# Nanobody designs against a Yersinia kristensenii HEAT repeat domain-containing protein

Target, the HEAT repeat domain-containing protein of Yersinia kristensenii (possibly one domain of it): MFKQLMQMTYNDSDEQVLNAIDALADFWCHEKAVEERLIELTINSSIQIKQAAVLALAKIAIAQNK

Starting nanobody, numbered sequentially along its chain: QVQLQESGGGLVQAGGSLRLSCAASGRTSSTFLMGWFRQAPGTEREFVAAINRIDGFTYYADSVKGRFTISIDKAKNTVYLQMNSLKPEDTAVYYCAALTVPSSGKLKVYWGQGTQVTVSS

The two are predicted to dock like this:
């Protein structure tokens, strides 16, 4: 599941990337690879994906505060 | 290390406005995202708004879109949150956050101490 979700963040379809971001943020938020990939997506992606990546990073920031 | 100091909170009537400030100091060069979160008693801290320091793009939670505006003064390393049309449900402690990636590559999040915003009906 994790490897597949990470691979989906490289998909040409924005919908597939968005679905992967949501799942990674909800279930894999403590993985360093998720953090690194989300940061990359705030730079080299569509506006819709950038927004999802920022919201996912916000969820991670909240989780780290605990 | 990054230190964050929030200011500008207070008591305001519904429909009113407040402007929050967050001054960042220390080693800020690796900070890519700055923003605001809030937490009401008995609830989980929630995202409010963020700005990317590199490209200036802004991001908002759906609950504040159209009412709140985030901005940055890069020269002062200060982020602002203009809050208009305030509602009682906006009552919370507002925390500034800085998301950094130091040369070690691991995400680090720095938080301020918080500033109370109270919106009376």
């Amino acid at each position: 599941m994790f490897k597949q979700l990470m691979q989906m963040t490289y998909n040409d379809s924005d919908e597939q990337v968005l679905n992967a971001i949501d799942a990674l943020a909800d279930f894999w938020c403590h993985e360093k690879a998720v953090e690194e990939r989300l940061i990359e997506l705030t730079i080299n992606s569509s506006i819709q994906i950038k927004q999802a990546a920022v919201l996912a990073l916000a969820k991670i920031a909240i989780a780290q505060n605990k | 290390q990054v230190q964050l100091q929030e200011s500008g909170g207070g008591l305001v009537q519904a429909g009113g406005s407040l402007r929050l400030s967050c001054a960042a100091s220390g080693r800020t060069s690796s900070t890519f995202l700055m923003g605001w979160f809030r937490q009401a008693p008995g609830t989980e801290r929630e995202f409010v708004a963020a700005i990317n320091r590199i490209d200036g793009f802004t991001y908002y939670a759906d609950s504040v879109k159209g009412r709140f505006t985030i901005s940055i003064d890069k020269a002062k390393n200060t982020v602002y949150l203009q809050m208009n049309s305030l509602k009682p449900e906006d009552t919370a402690v507002y925390y500034c956050a800085a998301l950094t990636v130091p040369s070690s590559g691991k995400l680090k999040v720095y938080w301020g101490q918080g500033t109370q915003v109270t919106v009376s009906s």

All structures and outcomes here are computed rather than measured, with each effect drawn from a comparison of predicted interfaces.

1. Binding after Tyr59→Gly, in the binder's CDR2, is predicted to be weaker. The tyrosine lies against target Lys50, Gln51 and Val54, whereas glycine keeps no lasting contact. Binder Ile54 picks up target Ile43, and binder Phe57 picks up Lys50 and Gln51, but these gains apparently do not replace the ring. The starting nanobody remains the baseline.

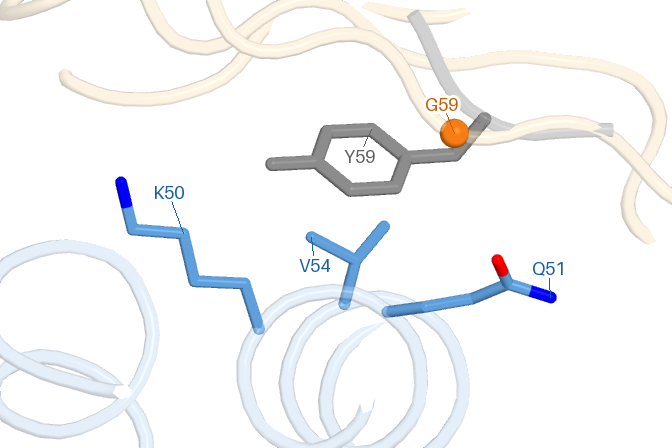
Tyr59→Gly beside target Lys50, Gln51 and Val54, with the old side chain gray, the new residue orange and target residues blue. Here and below, any dashes link polar atoms that lie close in one sampled model; the discussion ignores those that don't recur across predictions.

2. For the Gly105→Thr variant, in CDR3, the predicted strength of binding holds about level. Glycine only grazes target Lys32 and Glu36, and threonine finds no consistent partner, so there seems to be little here to lose. The swap is not kept.

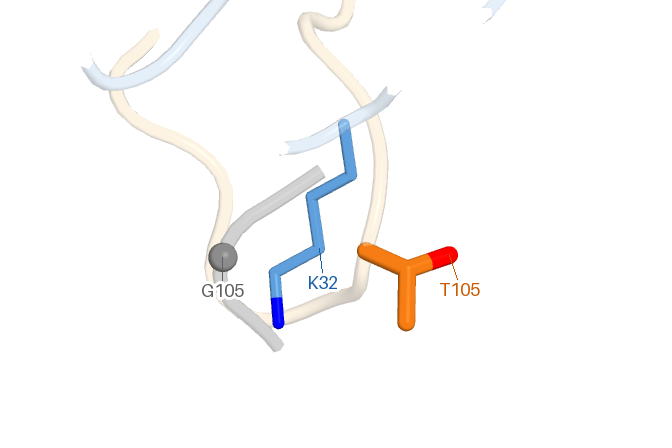
Gly105→Thr near target Lys32, with the old binder laid onto the new pose.

3. Introduce Phe32→Tyr in CDR1 and what you get is a large decline in predicted binding. Phenylalanine rests on target Ile39 and Leu57. Tyrosine keeps Ile39 and hydrogen-bonds to target Thr42 but leaves Leu57, and the salt bridge from binder Glu44 to target Lys66 also goes. The hydroxyl may draw the ring away from a hydrophobic contact worth more than the new bond.

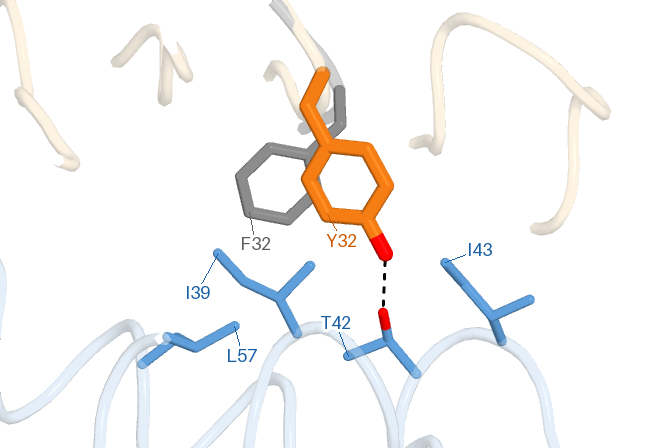
Phe32→Tyr with target Ile39, Thr42, Ile43 and Leu57.

4. Binding after Asp55→Gly in CDR2 and Leu99→Ile in CDR3 is predicted to be much weaker. In the baseline, Asp55 brushes target Lys50 and Leu99 sits against target Leu57. The variant cannot be placed reliably on the target, so it offers no contacts to interpret. A looser loop or an awkward branched side chain could be responsible.

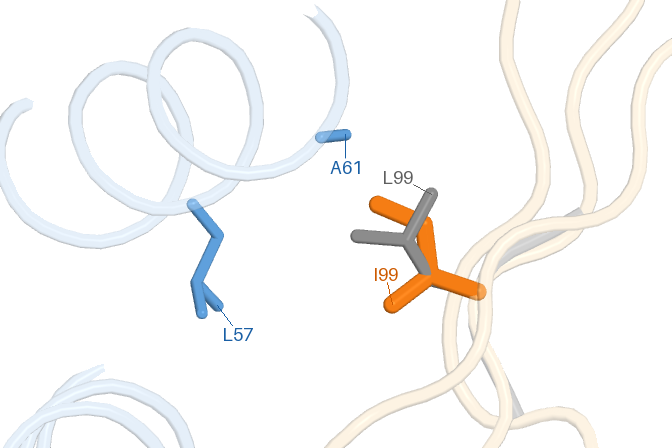
Leu99→Ile with target Leu57 and Ala61.

5. For the variant with Leu33→Phe in CDR1 and Leu99→Phe in CDR3, modelled binding strength shrinks sharply. The two leucines cover target Val54 and Leu57 respectively, and with both enlarged no dependable binding arrangement emerges. Both sites stay hydrophobic, which suggests a problem of size or shape, though this design cannot say at which position.

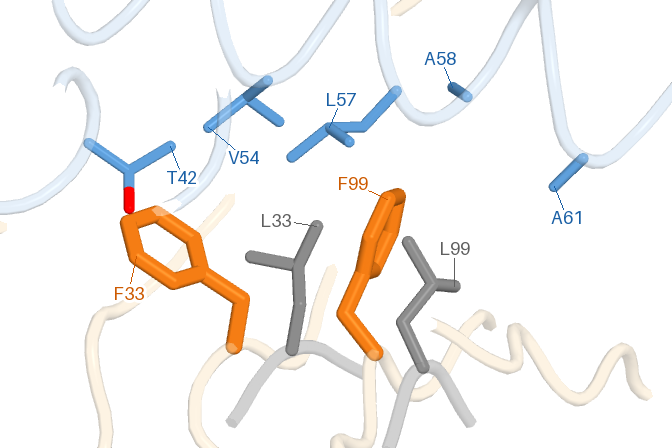
Leu33→Phe and Leu99→Phe with target Thr42, Val54, Leu57, Ala58 and Ala61.

6. Introduce Asn52→His in CDR2 and the result is an improvement in predicted binding. Asparagine scarcely reaches target Thr42, while histidine both hydrogen-bonds to it and rests against it. A compact polar ring plausibly suits threonine, which presents a hydroxyl and a methyl group side by side. This design becomes the baseline.

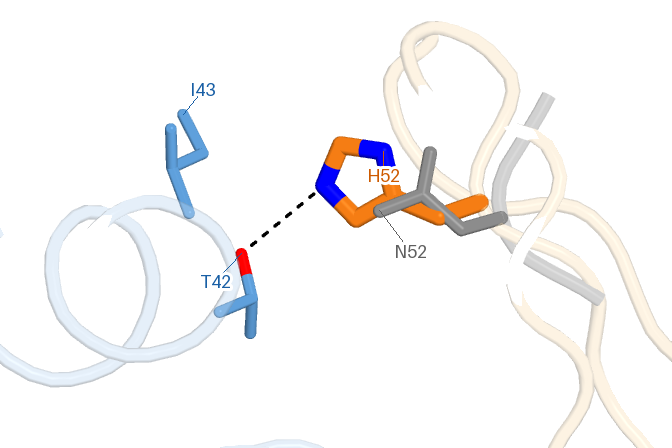
Asn52→His with target Thr42 and Ile43.

7. Binding after Phe32→Met in CDR1 and Leu99→Ile in CDR3 is computed to be far weaker. Methionine holds target Ile39 but not Leu57, and isoleucine gives up the light touch that Leu99 has on that same leucine in this baseline. Binder His52 also loses its hydrogen bond to target Thr42, and binder Asp55 loses the salt bridge it now makes with target Lys50. Uncovering target Leu57 may unsettle the wider interface, with either swap contributing.

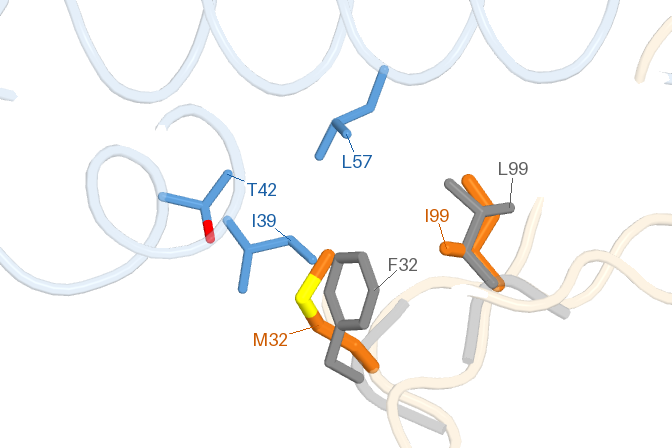
Phe32→Met and Leu99→Ile with target Ile39, Thr42 and Leu57.

8. For the Ser104→Asp variant, in CDR3, expected binding strength is essentially unchanged. Both residues make a backbone hydrogen bond with target Lys32, a contact that probably depends little on the binder's side chain. The added negative charge forms no salt bridge, and the baseline keeps serine.

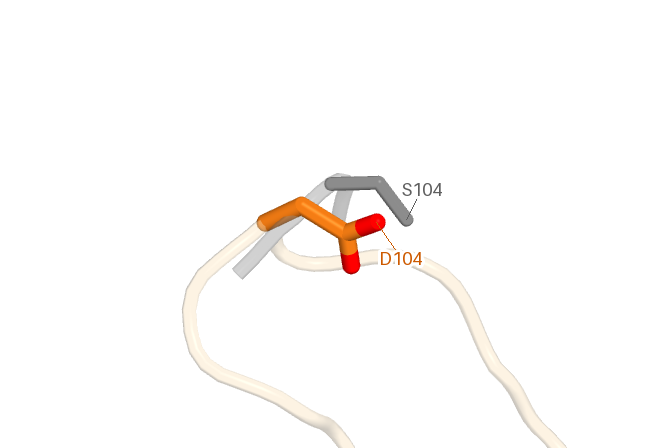
Ser104→Asp, with no target residue close enough to be drawn.

9. Introduce Leu33→Tyr in CDR1 with His52→Trp in CDR2 and predicted binding declines steeply. The swaps replace the leucine on target Val54 and the histidine bonded to target Thr42 with bulkier aromatics. Crowding is a reasonable guess, but the variant's position on the target is too uncertain to show it or to single out either swap.

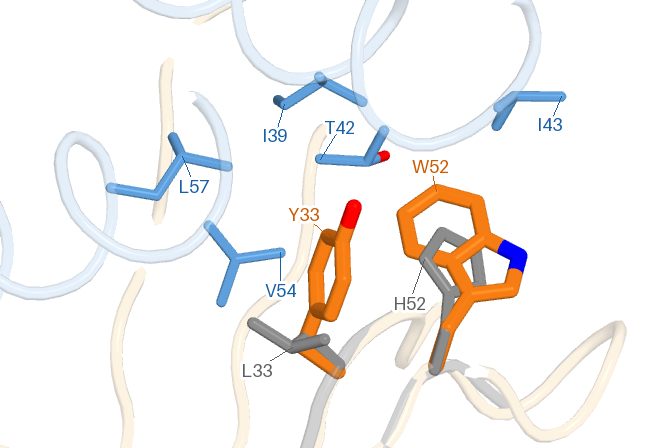
Leu33→Tyr and His52→Trp laid onto the earlier design's pose, with target Ile39, Thr42, Ile43, Val54 and Leu57.

10. Binding after Leu33→Phe in CDR1 and Phe57→Trp in CDR2 is expected to be much weaker. In the baseline, binder Leu33 meets target Val54 and binder Phe57 lies along target Lys50; the variant has no trustworthy placement. This is the third such result with an aromatic at binder position 33. Room near Val54 may be limited, although a second swap is present each time.

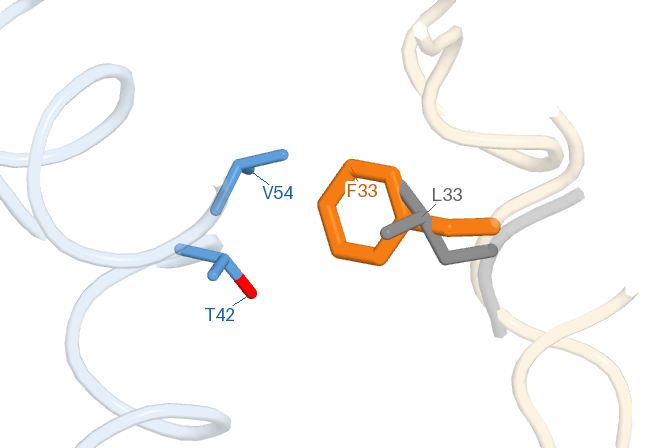
Leu33→Phe with target Thr42 and Val54.

11. For the Val109→Tyr variant, in CDR3, predicted binding strength falls a long way. Tyrosine retains valine's contact with target Ala61 and adds packing and a hydrogen bond with target Glu35, while binder Leu107 gains target Ile39. However, Leu107 loses its backbone hydrogen bond to Glu35, and the links from binder His52 to target Thr42 and binder Asp55 to target Lys50 break. Accommodating the large ring may shift the binder enough to cost these polar bonds.

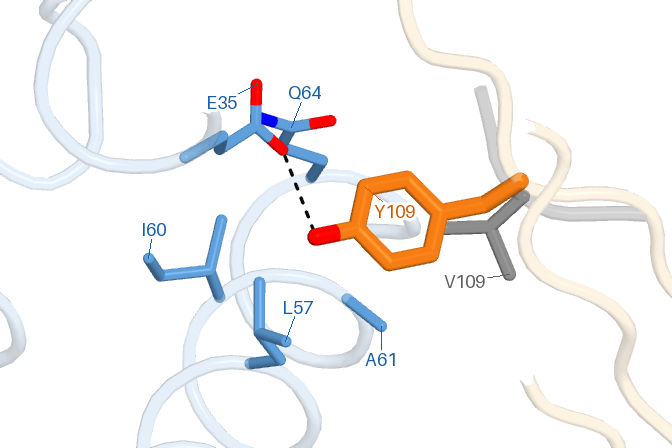
Val109→Tyr with target Glu35, Leu57, Ile60, Ala61 and Gln64.

12. Introduce His52→Tyr in CDR2 and Gly105→Tyr in CDR3 and what you get is a large drop in modelled binding. The histidine that bonds to target Thr42 is gone, as is the glycine skirting target Lys32 and Glu36, and no reliable complex is predicted. As with tryptophan in design 9, the ring at position 52 may be too big, but its effect is not isolated.

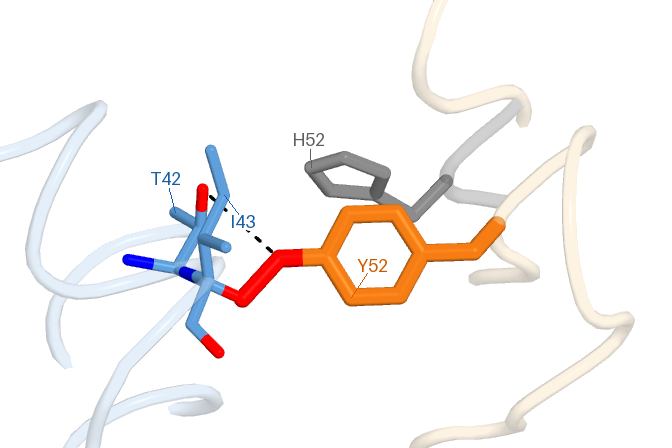
His52→Tyr with target Thr42 and Ile43.

13. Binding after Tyr59→Glu in CDR2 and Leu99→Ile in CDR3 is predicted to be far weaker. Glutamate hydrogen-bonds to target Gln51 and touches Val54 and Leu55, but lacks tyrosine's contact with Lys50. Position 99 trades a faint contact with target Leu57 for one with Ala61. Binder Phe57 gains target Gln51 and Val54, while binder His52 loses its bond to Thr42. Putting a charge beside hydrophobic residues may be costly, though Ile99 could share the blame.

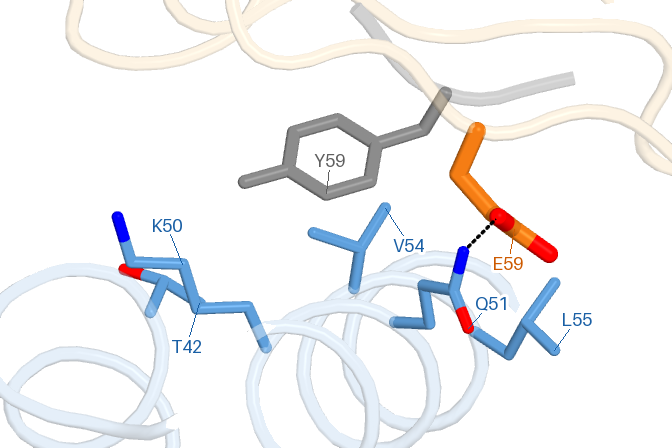
Tyr59→Glu with target Thr42, Lys50, Gln51, Val54 and Leu55.

14. For the variant with Phe32→Trp in CDR1 and Tyr59→Gly in CDR2, computed binding strength shrinks greatly. One swap enlarges the ring on target Ile39 and Leu57, and the other removes the ring on target Lys50, Gln51 and Val54. The binder finds no convincing position. Gly59 alone is already unfavorable in design 1, and tryptophan may add to the damage, although the baselines differ.

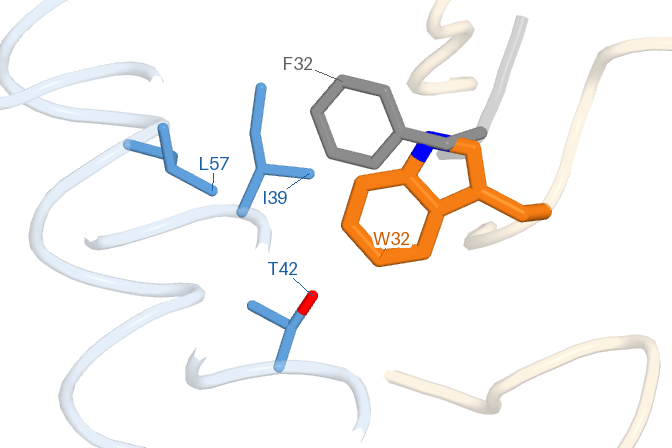
Phe32→Trp with target Ile39, Thr42 and Leu57.

15. Introduce Tyr59→Arg in CDR2 and predicted binding suffers a large decline. Arginine keeps target Gln51 and Val54 and adds Leu55 but leaves Lys50, while binder Phe57 again picks up Gln51 and Val54. A flexible, positive side chain near a lysine is probably a poor substitute for a flat ring. Together with the glycine and glutamate designs, this suggests that the patch prefers tyrosine's broad, uncharged surface.

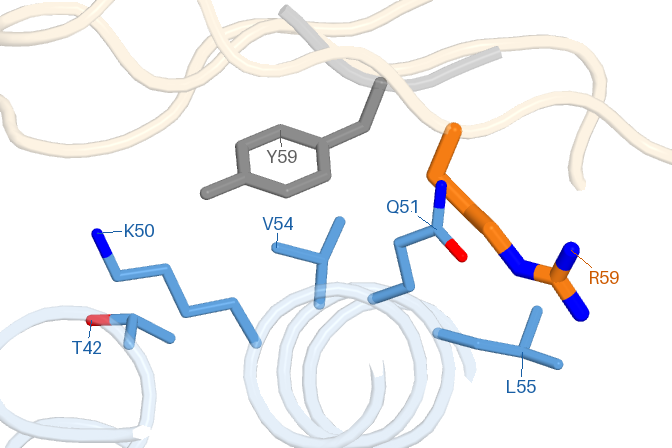
Tyr59→Arg with target Thr42, Lys50, Gln51, Val54 and Leu55.

16. Binding after Asp55→Pro and Phe57→Asn, both in CDR2, is modelled as much weaker. Both original residues engage target Lys50, the aspartate through a salt bridge and the phenylalanine through packing. Proline makes no stable contact and asparagine only skims the lysine. Loosening both holds at once could explain the loss, as could proline's constraint on the loop.

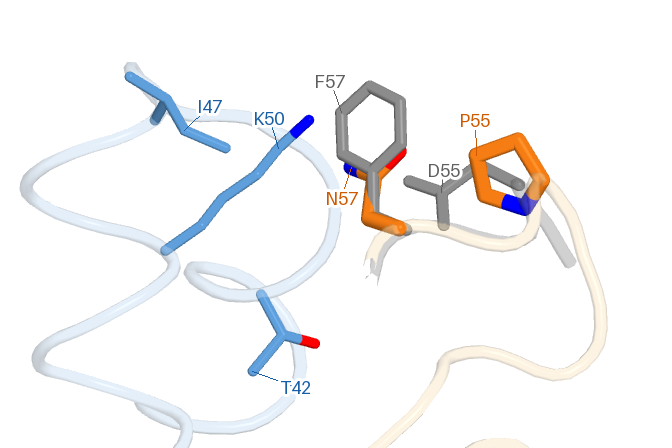
Asp55→Pro and Phe57→Asn with target Thr42, Ile47 and Lys50.

17. For the variant with Phe57→Leu in CDR2 and Leu99→Phe in CDR3, the predicted strength of binding grows. Where Leu99 hardly reaches target Leu57, Phe99 spreads across target Leu57, Ala58 and Ala61, the small alanines presumably leaving room for a ring. The binder's new Leu57 only grazes target Ile47 and Lys50, giving up phenylalanine's firmer contact with the lysine. The contacts point to Phe99, though neither swap is tested alone, and they add to the suspicion of Phe33 in design 5. Both swaps join His52 in the baseline.

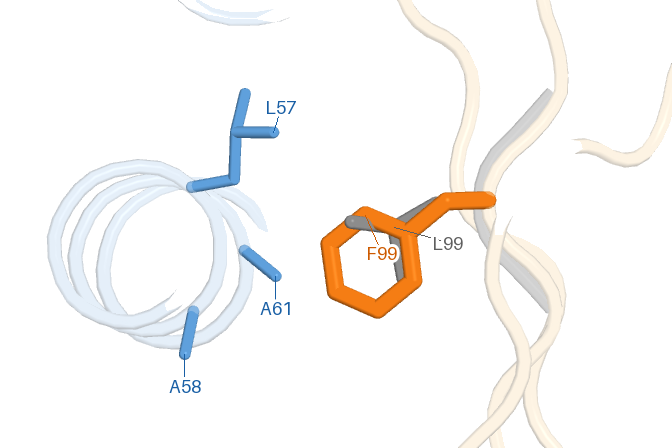
Leu99→Phe with target Leu57, Ala58 and Ala61.

18. Introduce Ser104→Asp and Lys106→Gly, both in CDR3, and what you get is an improvement in predicted binding. Position 104 keeps its backbone hydrogen bond to target Lys32. Lys106 has only glancing contact with target His30, Lys32 and Glu35, whereas glycine makes a backbone hydrogen bond with target Glu36, perhaps because its flexibility lets the loop settle closer. Asp104 alone is neutral on an earlier baseline, so Gly106 is the likelier cause. Both are carried forward.

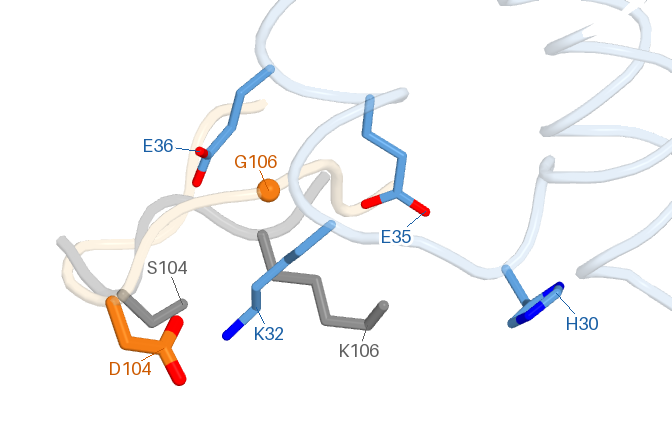
Ser104→Asp and Lys106→Gly with target His30, Lys32, Glu35 and Glu36.

19. Binding after Asp55→Asn in CDR2 is predicted to be about the same. The salt bridge to target Lys50 gives way to a hydrogen bond with the backbone of target Thr42. Binder His52 takes over contact with target Ile43 from binder Ile54, and binder Leu57 settles against Lys50. These exchanges appear to cancel, and the baseline keeps aspartate.

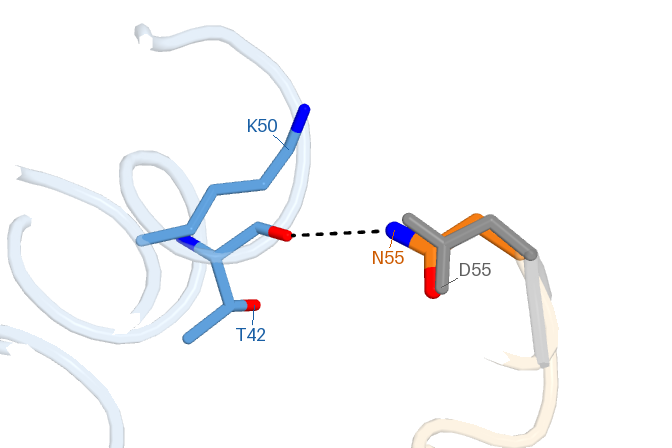
Asp55→Asn with target Thr42 and Lys50.

The best design overall is design 18, which carries Asn52→His, Phe57→Leu, Leu99→Phe, Ser104→Asp and Lys106→Gly. It is predicted to bind far better than the starting nanobody, and its interface is modelled with confidence.

Its sequence: QVQLQESGGGLVQAGGSLRLSCAASGRTSSTFLMGWFRQAPGTEREFVAAIHRIDGLTYYADSVKGRFTISIDKAKNTVYLQMNSLKPEDTAVYYCAAFTVPSDGGLKVYWGQGTQVTVSS

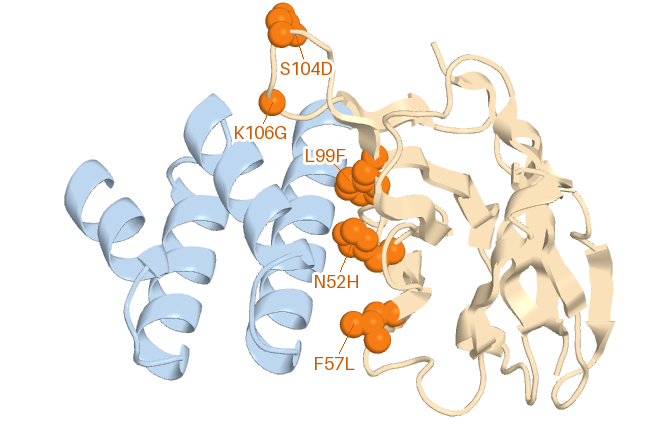
The whole final complex, with the target pale blue, the binder pale orange and the side chains that differ from the start as orange spheres.

The predictions favor a binder that covers this target's helices with closely fitted hydrophobic side chains. That means Phe32 on target Ile39 and Leu57, Leu33 on target Val54, Tyr59 across target Lys50, Gln51 and Val54, and Phe99 over target Leu57, Ala58 and Ala61, with the small Val109 also on Ala61. Framework residues Phe37, Phe47 and Trp111, never varied here, extend the cover over target Leu55, Ala58, Ala61, Ile62 and Asn65.

Around that core, the predictions favor histidine at binder position 52 for target Thr42, and a CDR3 that makes backbone hydrogen bonds with target Lys32, Glu35 and Glu36, probably helped by glycine at 106. Binder position 55 accepts aspartate or asparagine, 104 serine or aspartate, and 105 glycine or threonine.

They disfavor tyrosine at binder positions 32 and 109 and loss of the ring at 59. On the less certain evidence of paired swaps, they also disfavor methionine or tryptophan at 32, aromatics at 33, rings larger than histidine at 52, isoleucine at 99, and Pro55 combined with Asn57. A new hydrogen bond tends to accompany better predicted binding only when the existing packing and polar links survive alongside it.